The target is an elongation factor EFG domain-containing protein from Ecdysozoa, possibly a single domain of it.

Target sequence: MGKWQVLEPIMNVEVSCPSEYQGELIGQVSRRNGVLISTDDSNNWFTINAEVPLNDMFGFATELRSSTQGKGDYTMEYCRYSPARADLTQHLIEQYNQQLEANRLMKKKNK

Starting minibinder sequence: SEEEEREARELVRRIIRIMDALESYFEYAKRNGLKAKDKIYFIRVGGFLSIITFDAEREKFSEVILKPN

Co-folded model of the target and the binder:
Amino acid sequence: MGKWQVLEPIMNVEVSCPSEYQGELIGQVSRRNGVLISTDDSNNWFTINAEVPLNDMFGFATELRSSTQGKGDYTMEYCRYSPARADLTQHLIEQYNQQLEANRLMKKKNK
Amino acid sequence: SEEEEREARELVRRIIRIMDALESYFEYAKRNGLKAKDKIYFIRVGGFLSIITFDAEREKFSEVILKPN
Repeated sequence: MGKWQVLEPIMNVEVSCPSEYQGELIGQVSRRNGVLISTDDSNNWFTINAEVPLNDMFGFATELRSSTQGKGDYTMEYCRYSPARADLTQHLIEQYNQQLEANRLMKKKNK
Repeated sequence: SEEEEREARELVRRIIRIMDALESYFEYAKRNGLKAKDKIYFIRVGGFLSIITFDAEREKFSEVILKPN
């Protein structure tokens, strides 16, 4: 059995809002392990360009709208794969093995 | 390779669709007082395998991509 690369997608995320919510955006991107590429604050409009792991983007649309009173918006585009963290990898592999065993037992039970 | 890159991008696209669907499912369950259930998905595109899990209690989406070396 050969070795497997364990990877996760990294997304290029562009987020914008009225400048009064600037702290909310920075905080959200930082908590989601984002790496800031650039920021722009002009005409009372604040924009972040960041790279964020796809795993960390779950629920971002909801949080962004809630924290910016519906005025924040974002887009994201696939950037690259990056090596996945070891602790995340082990947990997911264990869940996969548990699911395979559960599916095997369920099929036998239904026969 | 160029084919591998296309497959990698297609896999990410499918992962994003599942992530969006899971968020909608979870919000629907919350809104209606229903208990969301854990989910697991396996997606194969070419030589890539993605394992996606959703832990409803922790509200945690997780995915991993396995690629042969």

All structures and outcomes described here are computed predictions, and none comes from an experiment.

The first variant is Leu22Tyr, in the binder's helix, where the leucine only grazes target Phe58. The replacement is predicted to destabilize the complex, so the starting sequence remains the working design. The tyrosine does rest against Phe58, but the added contact brings no net benefit, perhaps because the larger, more polar ring suits the helix less well.

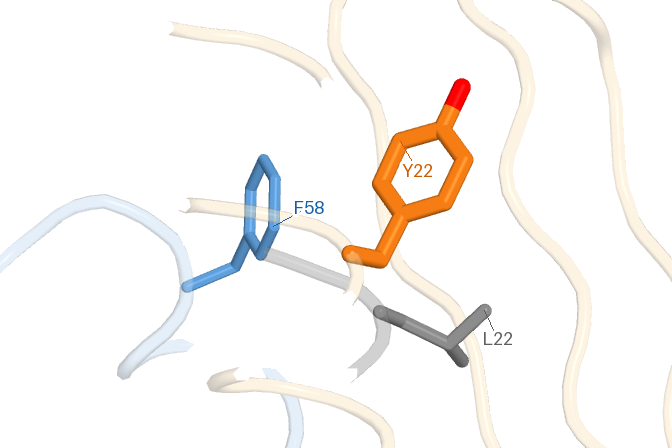
Leu22Tyr beside target Phe58, with the old side chain in gray, the new one in orange and the target in blue. Throughout, dashed lines are the polar contacts of just the one model drawn; some don't hold up in repeat predictions, and the text doesn't count them.

Lys67Phe lies in the binder's third strand, where the lysine's backbone hydrogen-bonds to that of target Gln5. A large destabilization is predicted, and the variant is dropped. The model finds no reliable binding arrangement. Phenylalanine can make the same backbone bond, so the side chain is the likely problem: a rigid ring may fit poorly where a flexible, charged chain sat.

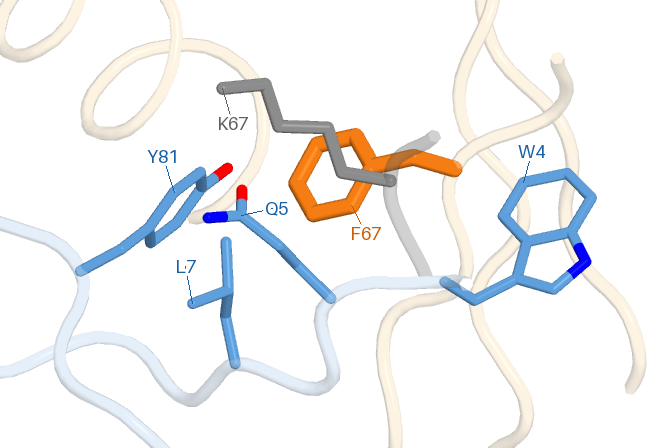
Lys67Phe overlaid on the working design's pose, with target Trp4, Gln5, Leu7 and Tyr81.

Phe42Ile/Lys67Gln changes the same lysine along with a first-strand phenylalanine that lies against target Tyr96 and Gln99. The pair is predicted to destabilize the complex and is not kept. Gln67 preserves the backbone bond to Gln5, while Ile42 touches Tyr96 but no longer Gln99, and binder Ile40 also meets Tyr96. The cost could come from the lost ring, the lost charge or both.

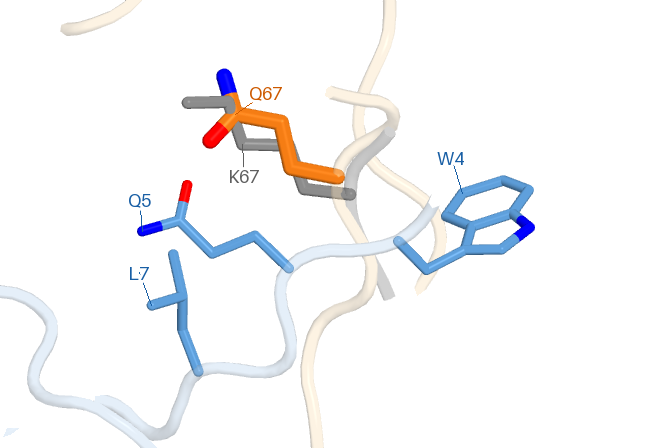
Lys67Gln near target Trp4, Gln5 and Leu7.

Lys60Arg/Ser62Thr alters the third strand, where Lys60 has no lasting contact with the target and Ser62 just brushes target Asn55. This variant is predicted to stabilize the complex and becomes the working design. Arg60 now lies against target His91, and Thr62 against Leu88 and His91. Binder Asp55 also reaches His91, though binder Phe42 and Phe61 lose touch with Gln99 and Asn55, respectively. Better coverage of the target helix bearing His91 probably explains the gain, and threonine is also well suited to strands. Neither replacement can be credited alone.

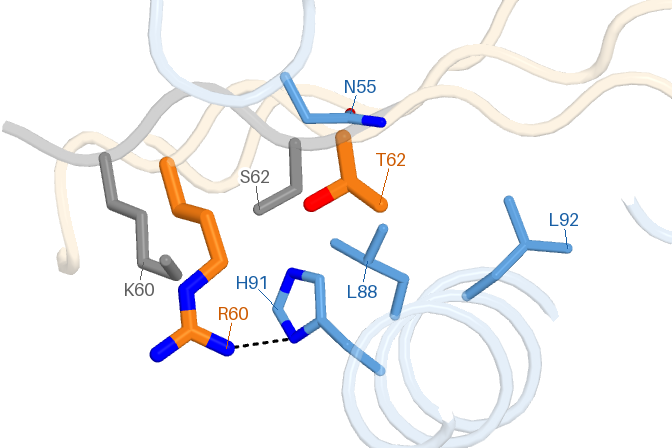
Lys60Arg and Ser62Thr with target Asn55, Leu88, His91 and Leu92.

Leu11Ile/Leu22Gln replaces two leucines in the binder's helix that lightly touch target Tyr81 and Phe58, respectively. The prediction is a much less stable complex, and both leucines stay. No dependable pose emerges. Isoleucine branches close to the backbone, which helices tolerate less well, and glutamine removes nonpolar surface, so either might disturb the binder's own packing.

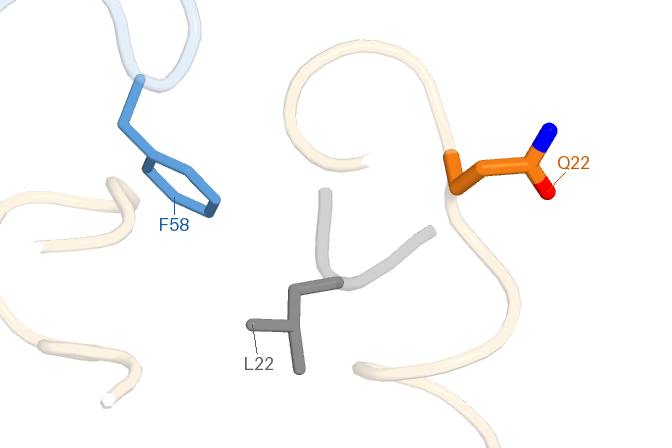
Leu22Gln near target Phe58, superimposed on the working design's pose.

In Arg60Pro/Lys67Arg, the old residues are the arginine against target His91 and the lysine paired with the backbone of target Gln5. Together the replacements are predicted to destabilize the complex severely, and they are discarded. The model cannot place this binder with confidence. Proline, which lacks a backbone NH and tends to interrupt strands, is the natural suspect, but arginine at 67 is not cleared.

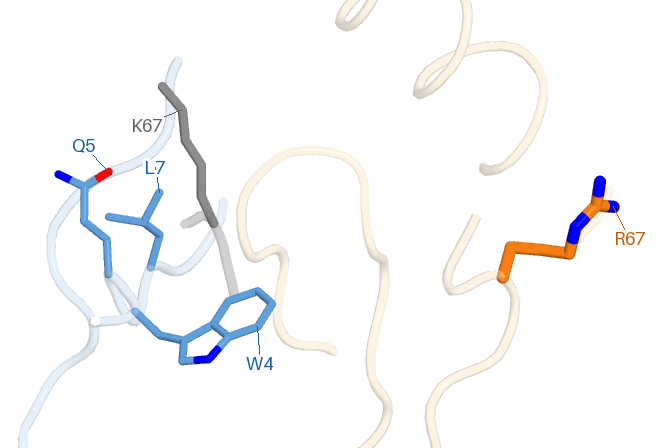
Lys67Arg laid onto the working design's pose, beside target Trp4, Gln5 and Leu7.

Glu5Ile sits near the start of the binder's helix, where the glutamate has only a glancing contact with target Tyr78. It is predicted to destabilize the complex greatly, so Glu5 is retained. The isoleucine finds no consistent partner. Farther away, binder Ile40 loses target Tyr96 and Gln99, and binder Thr53 loses Gln95. The local contacts do not explain so large an effect.

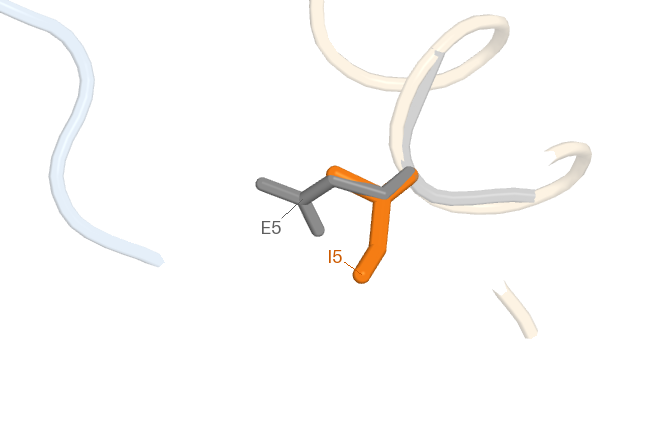
Glu5Ile, with the earlier binder laid onto the variant's pose and no target residue close enough to draw.

Phe54Asn/Glu63Lys involves the binder's second and third strands. Phe54 rests on target Phe58, while Glu63 touches target Pro9 and hydrogen-bonds to Asn55 through both backbone and side chain. A steep loss of stability is predicted, and the working design stands. The pose is too uncertain to read contacts from. Removing an aromatic partner for Phe58 and reversing a charge beside Asn55 are both plausible causes.

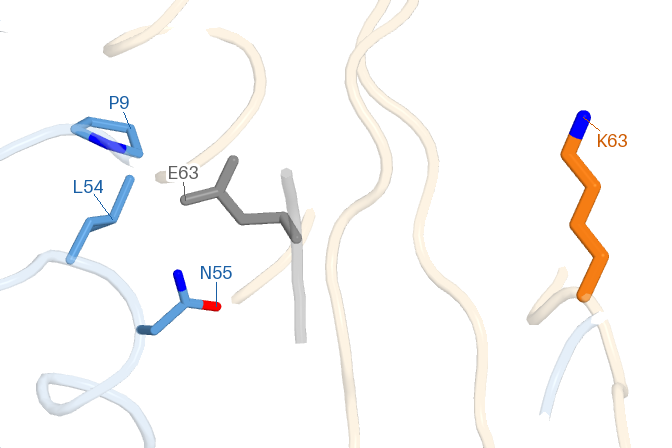
Glu63Lys set onto the working design's pose, with target Pro9, Leu54 and Asn55.

Val12Tyr changes a binder helix residue nestled among target Pro9, Met11, Tyr78 and Tyr81. The complex is predicted to be far less stable, and valine stays. Tyrosine keeps Met11 and Tyr78 but loses Pro9 and Tyr81. Along the helix, binder Ile16 parts from target Met76, and binder Glu23 loses its hydrogen bond to target Thr62. The ring is probably too large for this hollow and shifts the helix, a cost that new contacts on the binder's strands do not repay.

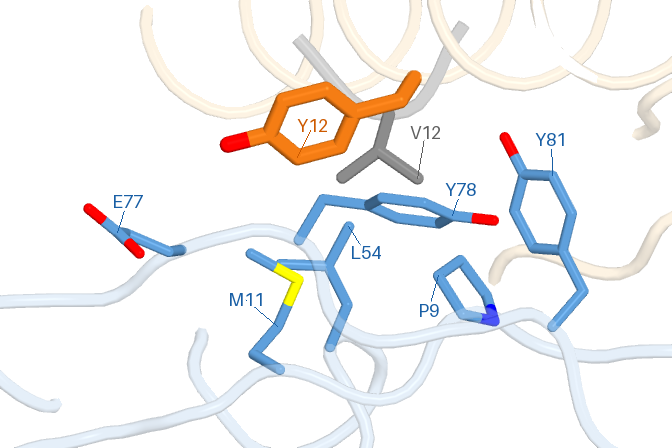
Val12Tyr among target Pro9, Met11, Leu54, Glu77, Tyr78 and Tyr81.

Arg60Tyr returns to the binder arginine that leans on target His91. This replacement is predicted to destabilize the complex sharply and is set aside. Tyrosine makes no persistent contact with the target. Binder Asp55 also loses His91, binder Thr62 loses target Leu88, and binder Ile40 loses target Tyr96. A long, flexible, positive side chain seems to suit this position better than a stiff ring.

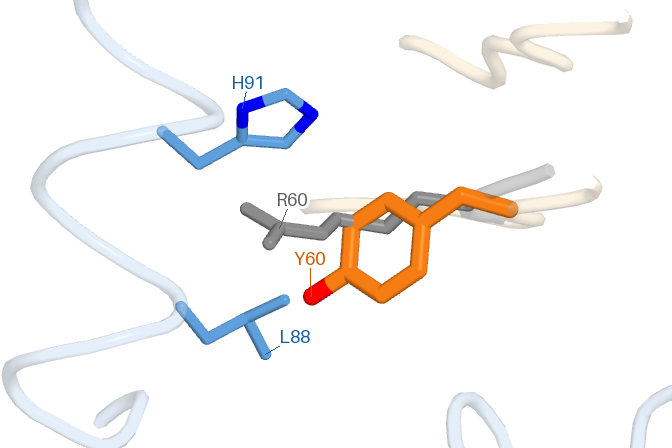
Arg60Tyr with target Leu88 and His91.

Ile40Leu/Leu66Tyr combines a first-strand isoleucine touching target Tyr96 and Gln99 with a third-strand leucine touching target Trp4 and Val6. The model predicts a large destabilization, and the pair is not carried forward. Leu40 trades Tyr96 for Gln95, while Tyr66 keeps the old partners and adds target Thr89 and Ile93. Binder Asp55 loses His91, and binder Glu63 loses a hydrogen bond to Asn55. The tyrosine may be crowding its site, though this pair cannot establish that.

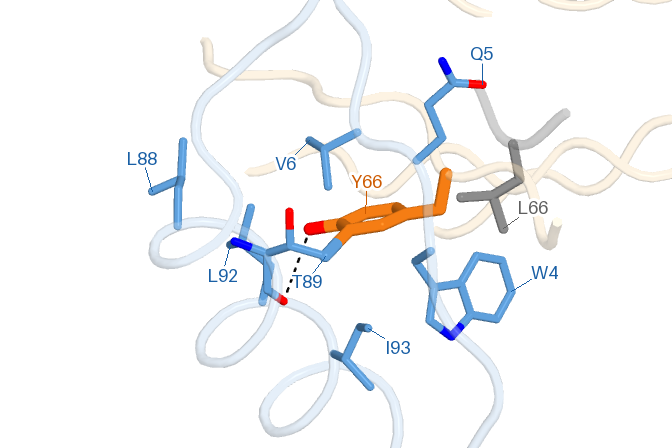
Leu66Tyr amid target Trp4, Gln5, Val6, Leu88, Thr89, Leu92 and Ile93.

Ile16Val removes a carbon from a binder helix residue that contacts target Leu54 and Met76. A more stable complex is predicted, and Val16 enters the working design. Valine keeps both partners. Binder Glu23 gains a hydrogen bond to the backbone of target Thr62, although binder Asp55 leaves His91. The smaller side chain may let the helix settle more comfortably onto the target.

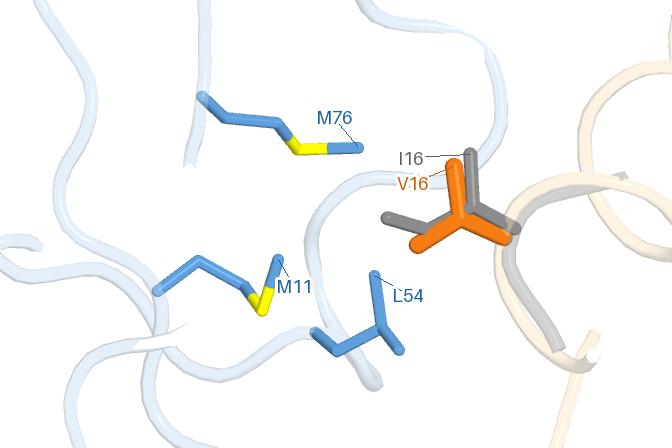
Ile16Val with target Met11, Leu54 and Met76.

Thr53Phe is in the binder's second strand, where threonine meets target Leu92 and Gln95. Predicted stability is essentially unchanged, so Thr53 remains. Phenylalanine touches the same residues, but binder Thr62 loses target Leu88 and Leu92, and binder Ile40 loses Gln99. Whatever the ring adds appears to be offset by what its neighbors give up.

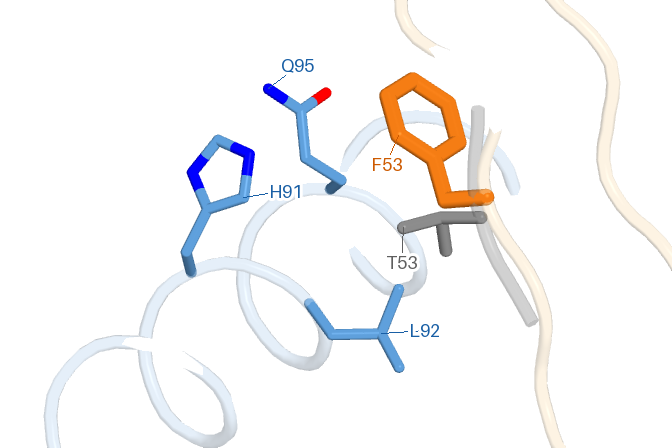
Thr53Phe beside target His91, Leu92 and Gln95.

Glu63Gly removes a third-strand side chain that lies against target Pro9, Leu54 and Asn55, at a position whose backbone hydrogen-bonds to Asn55. It is predicted to stabilize the complex and joins the working design. Only the backbone bond remains at this site. Elsewhere, binder Leu49 meets target Trp4, binder Ile65 meets Tyr81, and binder Asp55 regains His91 as binder Thr62 lets it go. Holding a carboxylate against nonpolar Pro9 and Leu54 may have been costly, and glycine may also give the strand room to adjust.

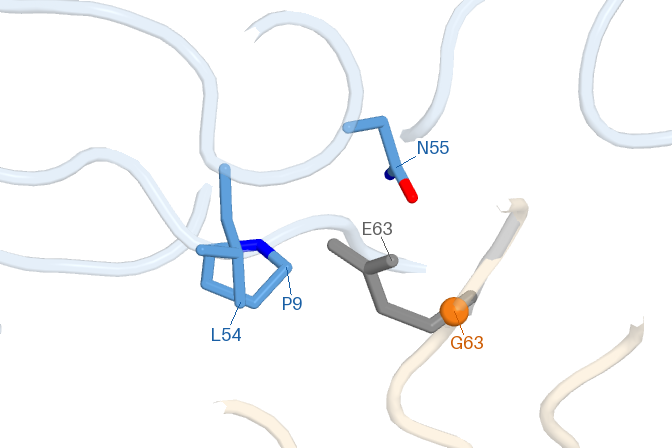
Glu63Gly next to target Pro9, Leu54 and Asn55.

Glu59Gln neutralizes a third-strand residue of the binder that scarcely reaches target Phe58. The model predicts no appreciable change in stability, and the working design keeps glutamate. Glutamine has the same marginal contact, suggesting that this charge matters little at the edge of the interface.

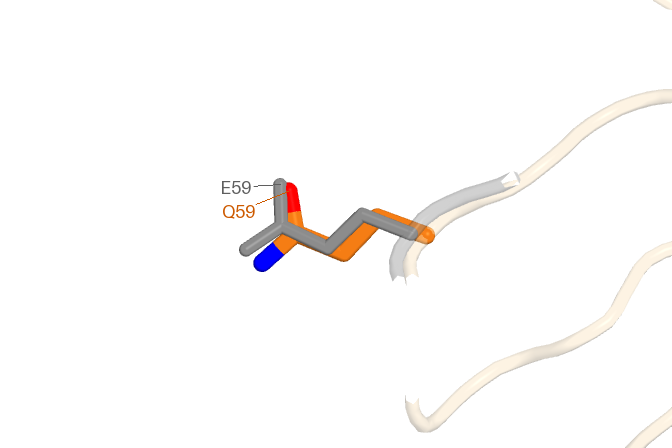
Glu59Gln, with no target residue near enough to be shown.

Ile65Asn affects a third-strand residue that pairs with the backbone of target Leu7 and sets its side chain against Leu7, Pro9 and Tyr81. The replacement is predicted to destabilize the complex strongly, so isoleucine stays. Asparagine preserves the backbone pairing and both touches and hydrogen-bonds to Tyr81, but gives up the packing with Leu7 and Pro9. Binder Arg9 also loses its bond to the backbone of target Tyr78, and binder Ile40 loses Tyr96 and Gln99. A new hydrogen bond apparently cannot make up for the hydrophobic contact lost here.

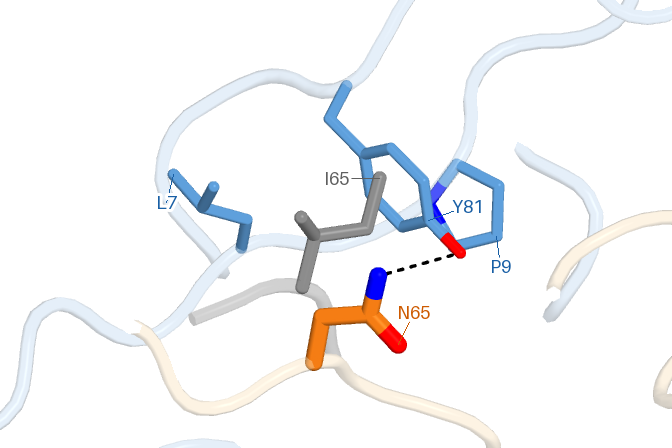
Ile65Asn with target Leu7, Pro9 and Tyr81.

Ile40Leu now appears alone, replacing the binder isoleucine against target Tyr96 and Gln99. The complex is predicted to be about as stable as before, and Ile40 is kept. Leucine holds both contacts, and binder Asp55 gains a hydrogen bond to target Gln95. This tolerance points to Leu66Tyr as the likelier cause of the earlier pair's loss, although the working design has changed since then.

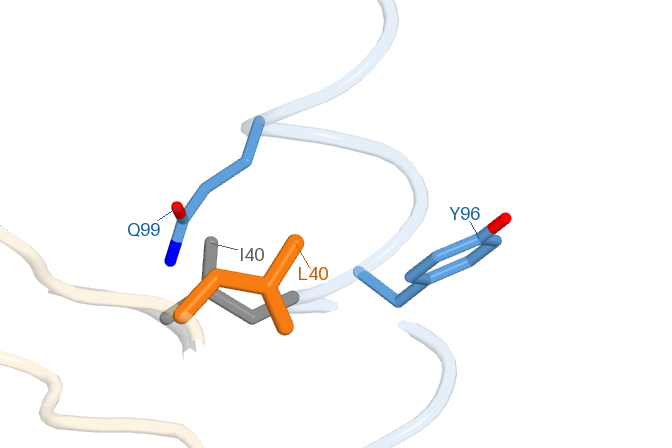
Ile40Leu beside target Tyr96 and Gln99.

Leu22Arg/Ile51Val changes the binder leucine at the fringe of target Phe58 and a second-strand isoleucine that contacts target Leu92. A major destabilization is predicted, and neither replacement is adopted. The model settles on no trustworthy pose. Valine may fall short of Leu92, or arginine may disrupt nonpolar packing around the helix. Every variant that replaces Leu22 fares worse, but only the tyrosine is tested alone.

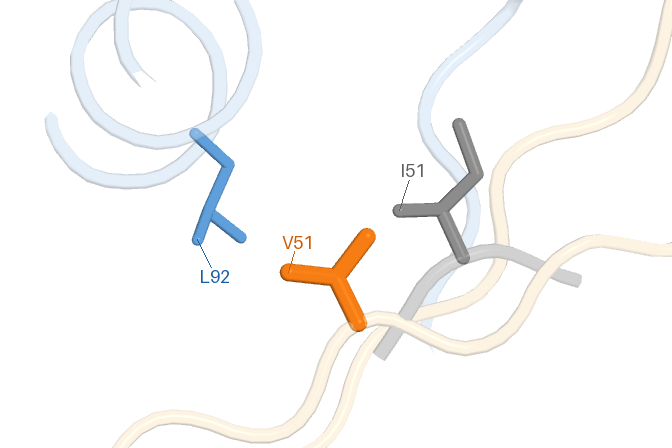
Ile51Val near target Leu92.

Leu49Met exchanges a second-strand leucine of the binder that touches target Trp4. It is predicted neither to stabilize nor to destabilize the complex noticeably, and leucine remains. Methionine makes the same contact, as might be expected of a similarly sized nonpolar side chain.

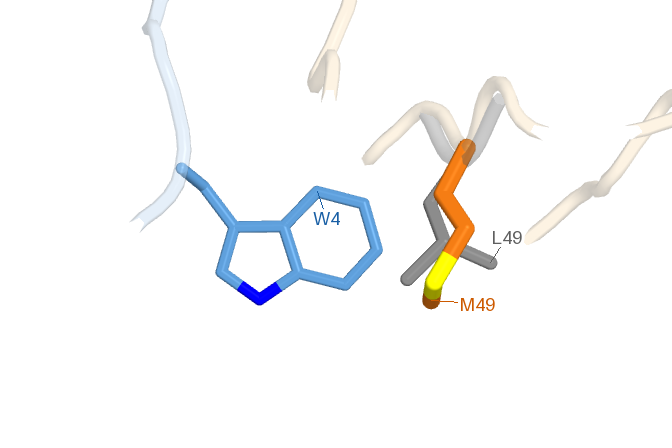
Leu49Met against target Trp4.

The best design overall carries Ile16Val/Lys60Arg/Ser62Thr/Glu63Gly. It is predicted to form a far more stable complex than the starting design, with a confidently modelled interface.

Final sequence: SEEEEREARELVRRIVRIMDALESYFEYAKRNGLKAKDKIYFIRVGGFLSIITFDAERERFTGVILKPN

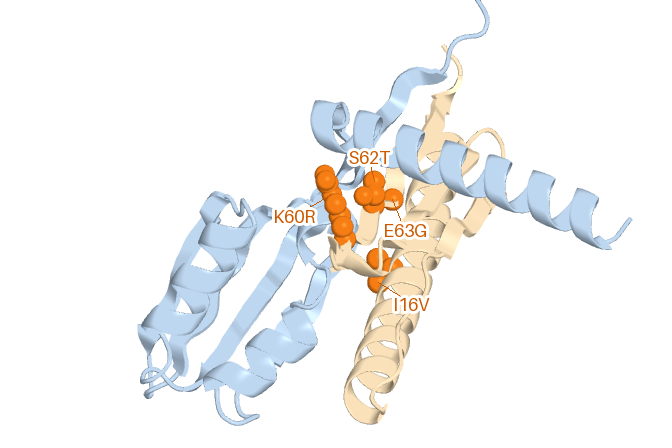
The final complex, with the target in pale blue, the binder in pale orange and the side chains that differ from the start as orange spheres.

The predictions favor a binder that runs a strand along the target's own, with binder Ile65, Lys67 and Asn69 pairing with the backbone of target Leu7, Gln5 and Lys3. Position 65 needs a hydrophobic side chain, and leucine is the safer choice at 66. Lysine is preferred at 67, where in the final model it also hydrogen-bonds to target Tyr81. At 63, glycine keeps the backbone bond to target Asn55 and does better than glutamate.

On the binder's helix, compact nonpolar residues are favored: Val12 against target Pro9, Met11 and Tyr78, and Val16 against Leu54 and Met76. Binder Met19 and Phe54 cover target Phe58, and binder Glu23 hydrogen-bonds to target Gly59 and Thr62. Facing the target helix that carries His91, the favored pair is Arg60 with Thr62. In the final model the arginine touches His91 and forms a salt bridge with target Asp87, while the threonine rests on Leu88 and Leu92.

Positions 40, 49, 53 and 59 tolerate the replacements tried singly, without predicted gain. The predictions argue against aromatic rings at 12, 22, 60, 67 and probably 66, against a polar residue at 65, and against assuming that residues with little target contact, such as Glu5 and Leu22, are free to change.